Reading a nanobody interface on an Asgard nucleotidyltransferase domain

The surface this nanobody covers is mostly one face of a helix, together with the loop that follows it and a nearby acidic spot. Along the helix, a tryptophan and several smaller nonpolar residues lie among charged side chains. The target is a nucleotidyltransferase domain-containing protein from the Asgard group, and the sequence shown may be just one of its domains.

Target: MDVPGLPQIRQDLEWLCDLSSIQGVLLFGSYVRGEMTLQSDIDVCVIAPDAETPKEKADLLGRIWKRINADKYDVRLFEELPLHMKMNVIREHEILFCDDVPALFEYFYFYRKLWADQAHKQSLSY

Starting nanobody: EVQLVESGGGLVQPGGSLRLSCAASGRTDSILLLGWFRQAPGKGRELVASIDTSDDSTYYPDSVEGRFTISRDNAKRMVYLQMNSLRAEDTAVYYCAALAATSPNNIAMYWGQGTQVTVSS

Co-folded model of the target and the binder:
Amino acid sequence: MDVPGLPQIRQDLEWLCDLSSIQGVLLFGSYVRGEMTLQSDIDVCVIAPDAETPKEKADLLGRIWKRINADKYDVRLFEELPLHMKMNVIREHEILFCDDVPALFEYFYFYRKLWADQAHKQSLSY
Amino acid sequence: EVQLVESGGGLVQPGGSLRLSCAASGRTDSILLLGWFRQAPGKGRELVASIDTSDDSTYYPDSVEGRFTISRDNAKRMVYLQMNSLRAEDTAVYYCAALAATSPNNIAMYWGQGTQVTVSS
């Protein structure tokens, strides 16, 4: 009842598609798991590998923060997330917008490999 | 890699003023954007001020424009939020936040633990 469905969320967030460096907009977190409470924000992850420099990424996220309805949405840039949170997004998400889903999953596969490599290194003493 | 610690919160009367401080430590030279966010009970985390470290340009939403001022002192590694003409609606936990470069290609976001501001008659 209090939690908007996917059509409303897509309508609220379609303006993100006007930002040229965004390649994907995903939901993750409690919304996707069906665990939303009345005090939960909807977790949104923006995928923007074409914002290549740290400055470009910071500028993008800054523009999003200025426009987002913070009462409803908590927007994160995938590239700013620590690896364990990147993996949470990769493992369990809903795609709101993405023009090239195969490219998105190839991008995710890179992080799956990185995660597996980090787990291997931690199991070996350095 | 960047640590942020807020202070200066407290109880203040409507119309009053309060100054929040945020001490930054670690790799603070990599910080690209600094901000103050607030979160009232049952509400989302709202940006109330930001400063771009490249040109010191600032942003304020309409709800606080003219009442809040973000500033920084690079020598002391401090960020400040001056809050004037406070209203009951400004009651929230206030968070200092930083977006910082972690590599030539990546950023990370860092948050403080928050400081409570209560505006009550």

Residues are numbered sequentially along each chain, with no antibody numbering scheme. Nothing here is measured in a lab: the structures are predicted, and every outcome comes from the model's assessment of the interface. Each mutant is built on, and compared with, the best design so far, called the reference.

At the start, the nanobody's L32 in CDR1 rests on target P54 and A58, and its L99 in CDR3 lies against target A58, L61 and W65. Its framework residues F37 and K43 reach target W65 and D71, respectively.

1. What does S103L/M109Y, a pair of larger side chains in CDR3, do? Result: The mutant ranks about level with the starting design, which remains the reference. S103 only grazes target P54, and leucine there finds no steady partner. Y109 trades methionine's contact with target W65 for packing against L61 and E80. Elsewhere, the nanobody's L47 reaches target K66 while its K43 loses a salt bridge to target D71, so gains and losses may cancel.

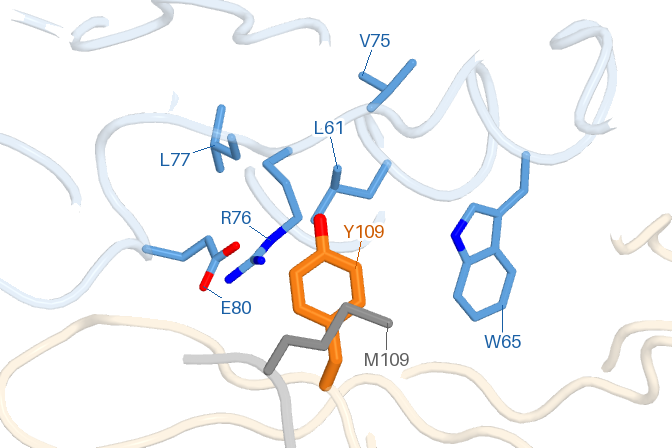
M109Y near target L61, W65 and E80, with the old side chain in gray, the new one in orange and target residues in blue. In every panel, a dashed line is a polar contact in that particular model; the text goes by what most predictions agree on, which may be fewer bonds.

2. How does M109Q, a polar side chain of similar length, fare? Result: It is more likely to bind, by the model, and becomes the reference. Where methionine leans on target W65, glutamine hydrogen-bonds to target E80. The nanobody's A97 now packs on W65 and its L47 on K66, though the K43 salt bridge goes. An amide plausibly suits this spot because it can engage polar groups that methionine and tyrosine leave unpaired with this position.

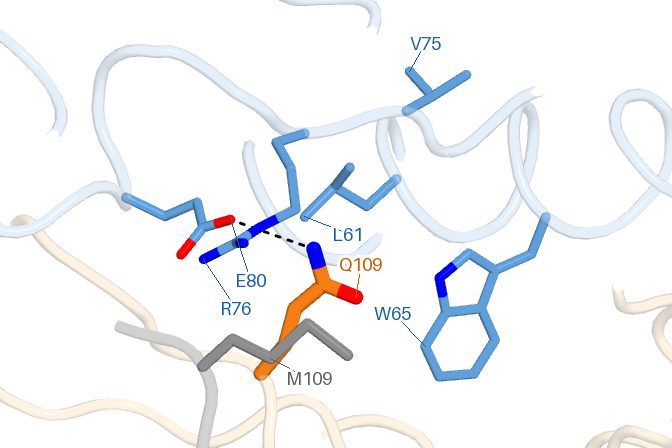
M109Q with target L61, W65, V75, R76 and E80.

3. What happens with L33Y/A98S, in CDR1 and CDR3? Result: The pair scores above the reference and is carried forward. L33 touches target W65, and tyrosine keeps that contact, extends over A58 and D59, and hydrogen-bonds to D59. Position 98 only brushes W65 as either residue. The framework also engages the target loop, with Q39 bonding to D71 and R45 resting on A70. Tyrosine's ring and hydroxyl offer an appealing explanation, but this mutant cannot divide the credit.

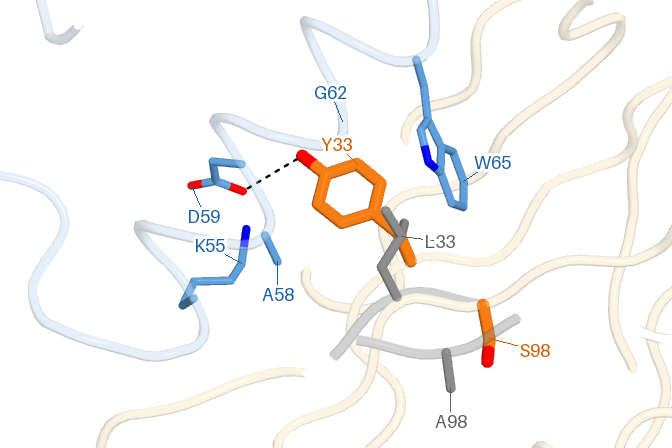
L33Y/A98S with target K55, A58, D59, G62 and W65.

4. What is the effect of Y59R/L99A/P104V, spanning CDR2 and CDR3? Result: It ranks far worse and is dropped. The model cannot place this mutant with confidence, so only the old contacts offer clues. The nanobody's Y59 lies against target K66, L99 covers target A58, L61 and W65, and P104 skims target P54. Alanine could leave a hollow, arginine could repel the lysine, and losing proline could loosen CDR3, but none is tested alone.

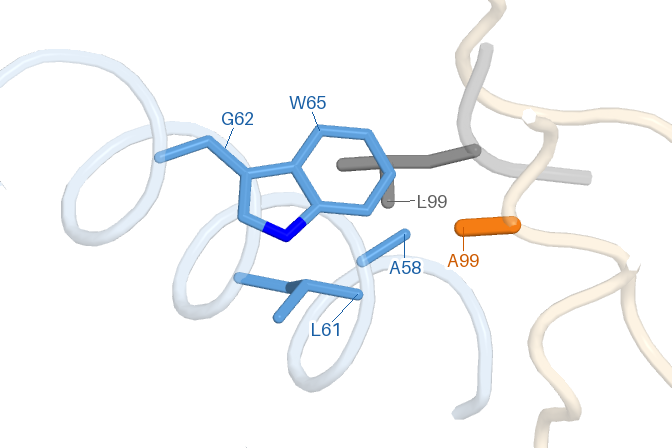
L99A with target A58, L61, G62 and W65.

5. What about S98A/Q109M, which restores two starting residues and keeps Y33? Result: This mutant scores below the reference and is set aside. In the current reference, Q109 both packs on and hydrogen-bonds to target W65, whereas methionine only packs. A98 has no steady contact. Y33 also loses touch with W65, and Q39 lets go of target D71. The outcome agrees with the earlier preference for glutamine, leaving serine's own contribution uncertain.

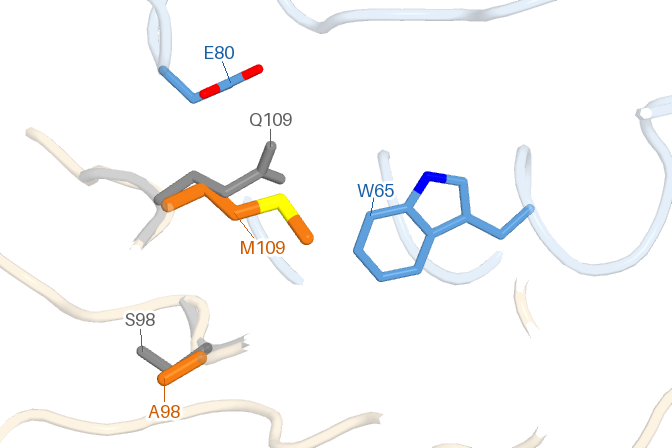
S98A/Q109M near target W65 and E80, with the old binder laid onto the new pose.

6. How does L32Y, an aromatic ring in CDR1, compare? Result: It scores about the same, so L32 stays. Tyrosine keeps leucine's contacts with target P54 and A58 and adds K55. Meanwhile, the nanobody's A101 leaves P54, its N106 loses a hydrogen bond to the backbone of target E80, and its Q109 stops packing on W65. There seems to be room for a ring, with no net benefit.

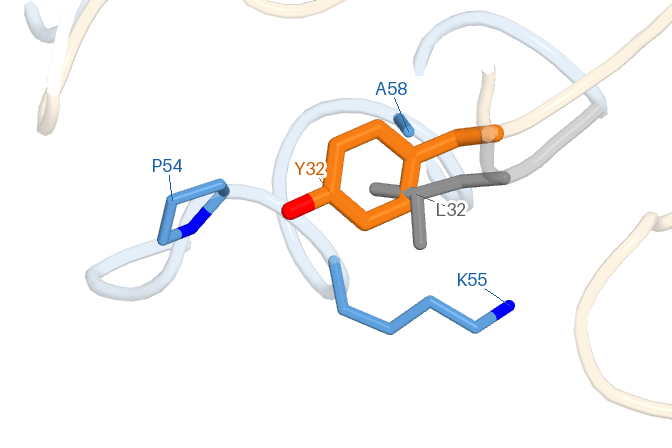
L32Y with target P54, K55 and A58.

7. What does S50N do in CDR2? Result: The model rates the mutant less likely to bind, and serine is kept. S50 sits against target W65, while the longer asparagine makes only glancing contact with G62 and W65. Both Y33 and Q109 lose their hold on the tryptophan too. A larger side chain here may disturb the way its neighbors gather around that ring.

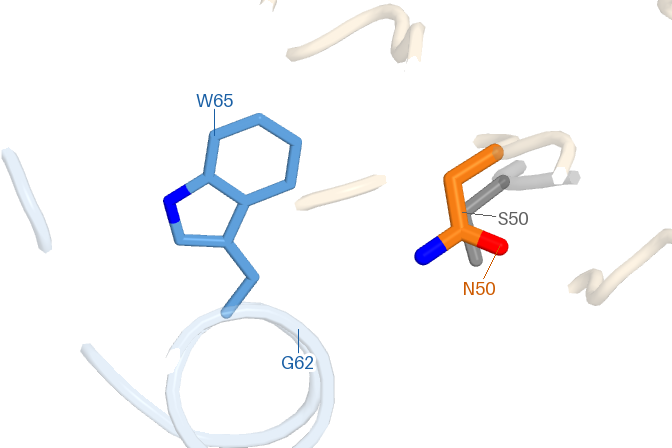
S50N with target G62 and W65.

8. And S50D, a negative charge at the same position? Result: It ranks worse, leaving the reference unchanged. Aspartate forms a salt bridge with target K66 in place of serine's packing on W65. Y33 again comes away from W65, and Q109 loses its hydrogen bond to it. The new charge pair apparently does not repay the poorer fit around the tryptophan.

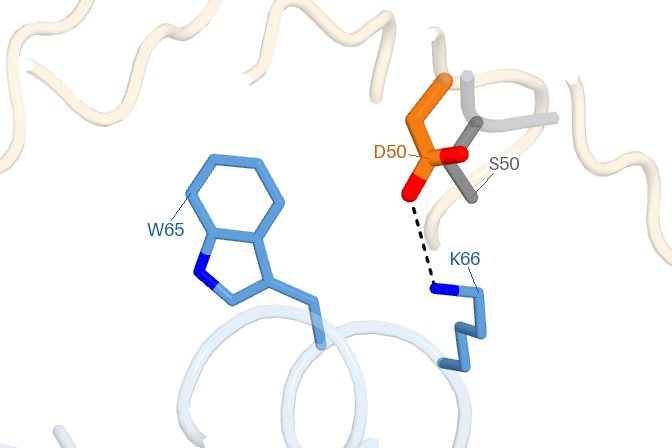
S50D with target W65 and K66.

9. What follows from Y33G/S103G, which puts glycine in CDR1 and CDR3? Result: The mutant falls far below the reference and is discarded. No reliable pose emerges. Glycine removes the side chain that covers target A58, D59 and W65 and bonds to D59, whereas S103 hardly meets P54. Losing Y33 is the likelier cause, though added loop flexibility from either glycine could contribute.

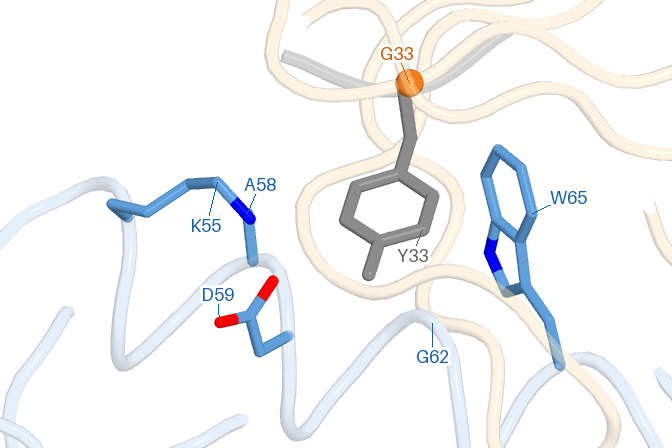
Y33G, laid onto the earlier design's pose, with target K55, A58, D59, G62 and W65.

10. What does S103Y do by itself? Result: The ranking is essentially unchanged, and the reference stands. Tyrosine, like leucine before it, makes no lasting target contact in place of serine's faint one with P54. The nanobody's E46 gains contact with target N69, and its N105 with target E52 and P54, while Q39 and R45 lose hydrogen bonds to the target loop. Position 103 probably tolerates bulk because it lies outside the interface proper.

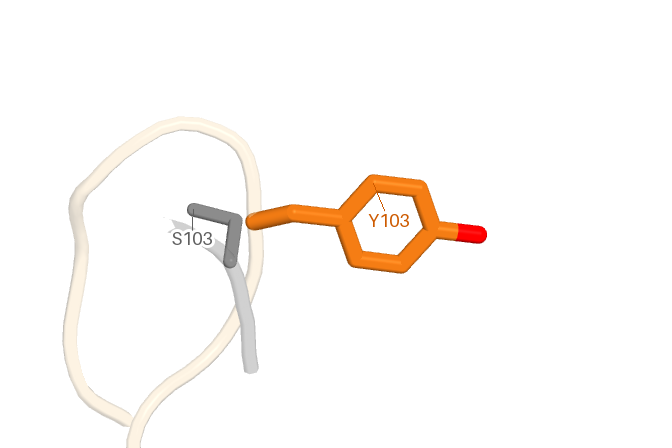
Close-up of S103Y, with no target residue near enough to be drawn.

11. How does L32A/S103G, shrinking a side chain in both CDR1 and CDR3, turn out? Result: It scores below the reference and is not kept. Leucine spans target P54 and A58, but alanine only just reaches A58. G103 grazes P54 much as serine does. The nanobody's S54 gains a hydrogen bond to target K55, while Q39 and R45 lose bonds to D71 and A70. Reduced packing at 32 is a reasonable suspect, although the glycine may share the blame.

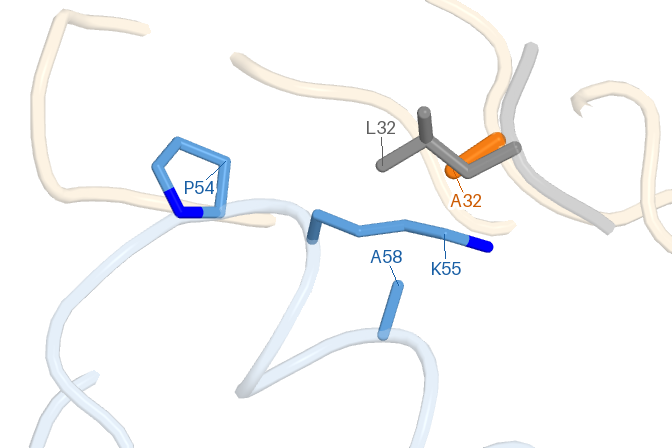
L32A with target P54, K55 and A58.

12. What happens when L32Y/S98D pairs a ring in CDR1 with an acid in CDR3? Result: This mutant is far less likely to bind, by the model, and is dropped. Its placement is too uncertain to read contacts from. Since L32Y alone is neutral, the evidence points to S98D or to the combination. S98 scarcely touches target W65, so the trouble may be a charge poorly accommodated at the base of CDR3.

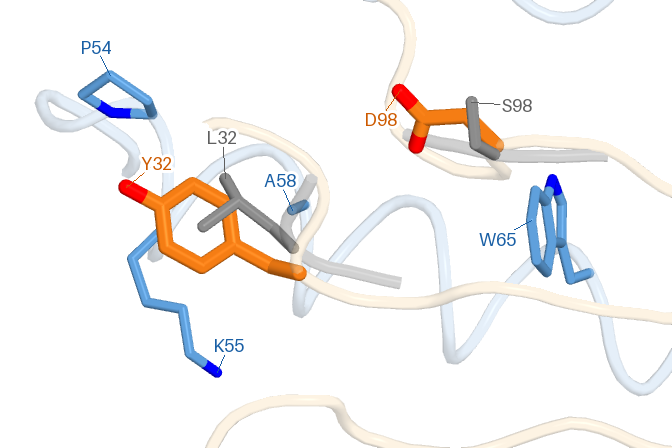
L32Y/S98D, laid onto the earlier design's pose, with target P54, K55, A58 and W65.

13. How does the nonpolar substitution S98I fare? Result: It ranks worse, so S98 remains. Isoleucine touches target W65 as lightly as serine does. The nanobody's I107 gains contact with target E80, but Q39 and R45 lose contacts with D71 and A70. Local contacts do not explain the drop. Position 98 may instead help shape CDR3, with a small uncharged residue fitting best.

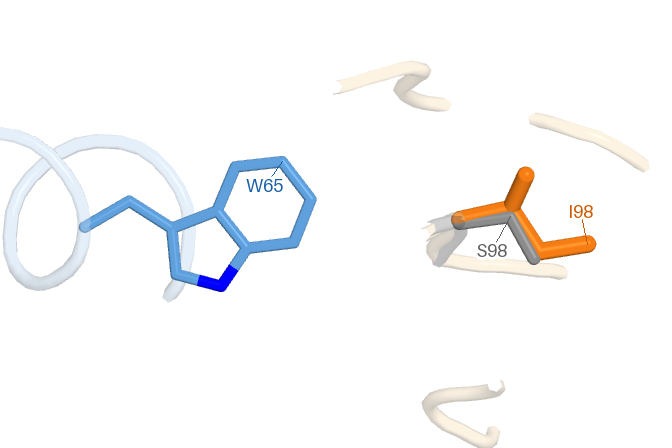
S98I near target W65, with the old binder laid onto the new pose.

14. What does L32T, a short polar side chain in CDR1, do? Result: It scores far below the reference, and leucine is retained. Threonine loses target P54 and barely reaches A58. The nanobody's I107 shifts from P54 to A58, and its R45 loses contacts with target A70 and D71. Taken with leucine, tyrosine and alanine, this suggests that position 32 needs enough bulk to cover P54. The contacts do not show why threonine costs more than the alanine-containing mutant.

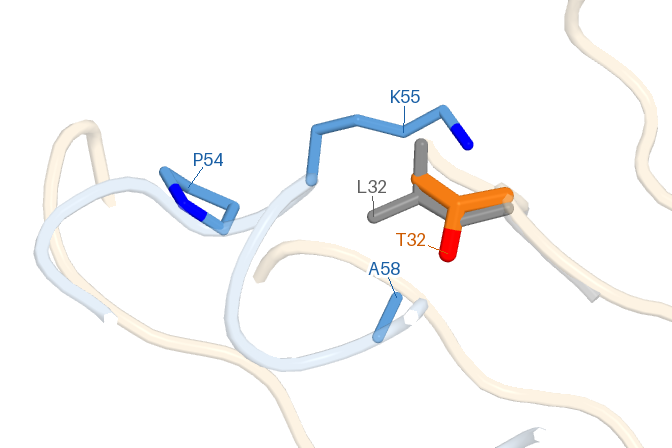
L32T with target P54, K55 and A58.

15. What is the effect of S50T, which adds one methyl group? Result: The mutant ranks worse and is passed over. Threonine still packs on target W65, and the nanobody's N106 gains a hydrogen bond to the backbone of target E79. However, Y33 loses W65 and Q39 loses D71. Asparagine, aspartate and threonine all cost Y33 that same contact, which suggests there is little spare room at position 50.

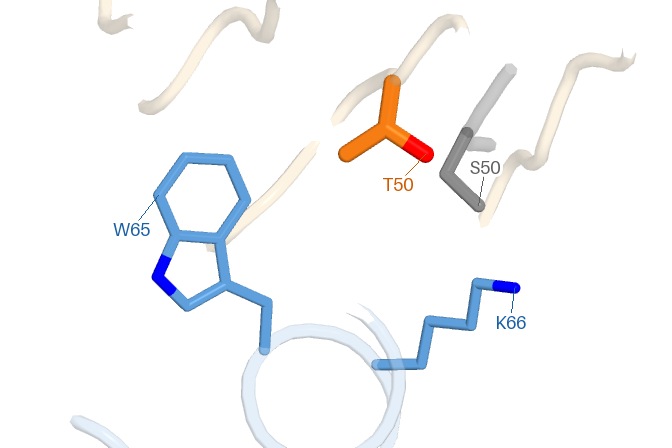
S50T with target W65 and K66.

16. How does L99I/N106S/I107L, a set of conservative CDR3 substitutions, compare? Result: It ranks better and becomes the reference. I99 covers target A58, L61 and W65 just as leucine does. S106 keeps the hydrogen bond to target E80's backbone without asparagine's packing. L107 holds target P54 and K57 and exchanges L61 for A58 and E80. Q109 adds a bond to target V75's backbone but stops packing on W65, and A101 leaves P54. A subtly better loop fit is plausible, with no single substitution isolated.

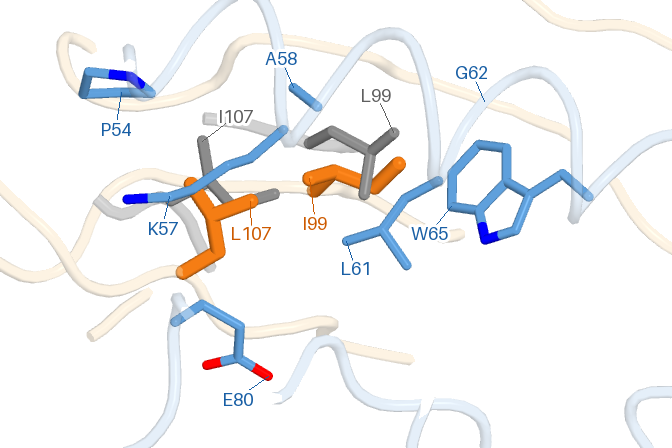
L99I and I107L with target P54, K57, A58, L61, G62, W65 and E80.

The best design overall is this mutant, L33Y/A98S/L99I/N106S/I107L/M109Q relative to the start. It ranks far better than the starting nanobody, and its predicted interface is confident.

Final nanobody: EVQLVESGGGLVQPGGSLRLSCAASGRTDSILYLGWFRQAPGKGRELVASIDTSDDSTYYPDSVEGRFTISRDNAKRMVYLQMNSLRAEDTAVYYCASIAATSPNSLAQYWGQGTQVTVSS

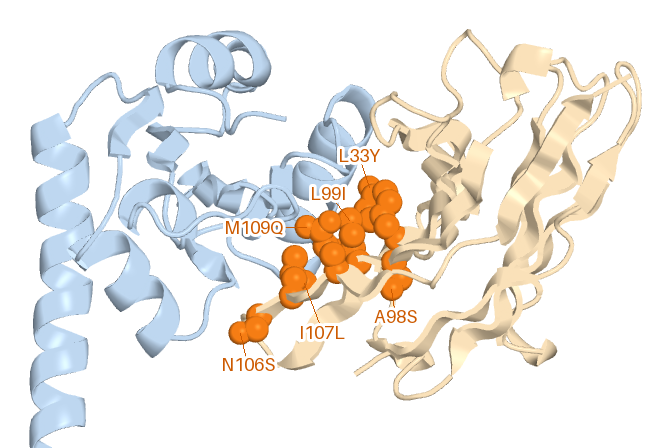
The whole final complex, with the target in pale blue, the nanobody in pale orange and the side chains that differ from the start as orange spheres.

So what does this target want from a binder? The predictions favor a close fit around target W65, supplied by the nanobody's Y33, F37, L47, S50, A97 and I99. Within that group, they favor tyrosine at 33, which also hydrogen-bonds to target D59, a small serine at 50 and a branched nonpolar residue at 99. Toward the start of the helix, target P54 and A58 appear to need substantial nonpolar cover, from leucine or tyrosine at 32 along with leucine at 107.

Around this core, the favored design places polar partners. Its Q109 bonds to target W65 and the V75 backbone, S106 to the E80 backbone, and D52 pairs with target K55. Framework residues Q39 and R45 hold the target loop from N69 to D71, although neither is varied here.

The predictions argue against short side chains at 32, larger ones at 50, and bulk or negative charge at 98. Stripping 33 or 99 down also looks risky, on evidence from combined substitutions only. Extra bulk at 103 brings no predicted gain, and even a new salt bridge is a poor trade when it comes with a looser fit around target W65.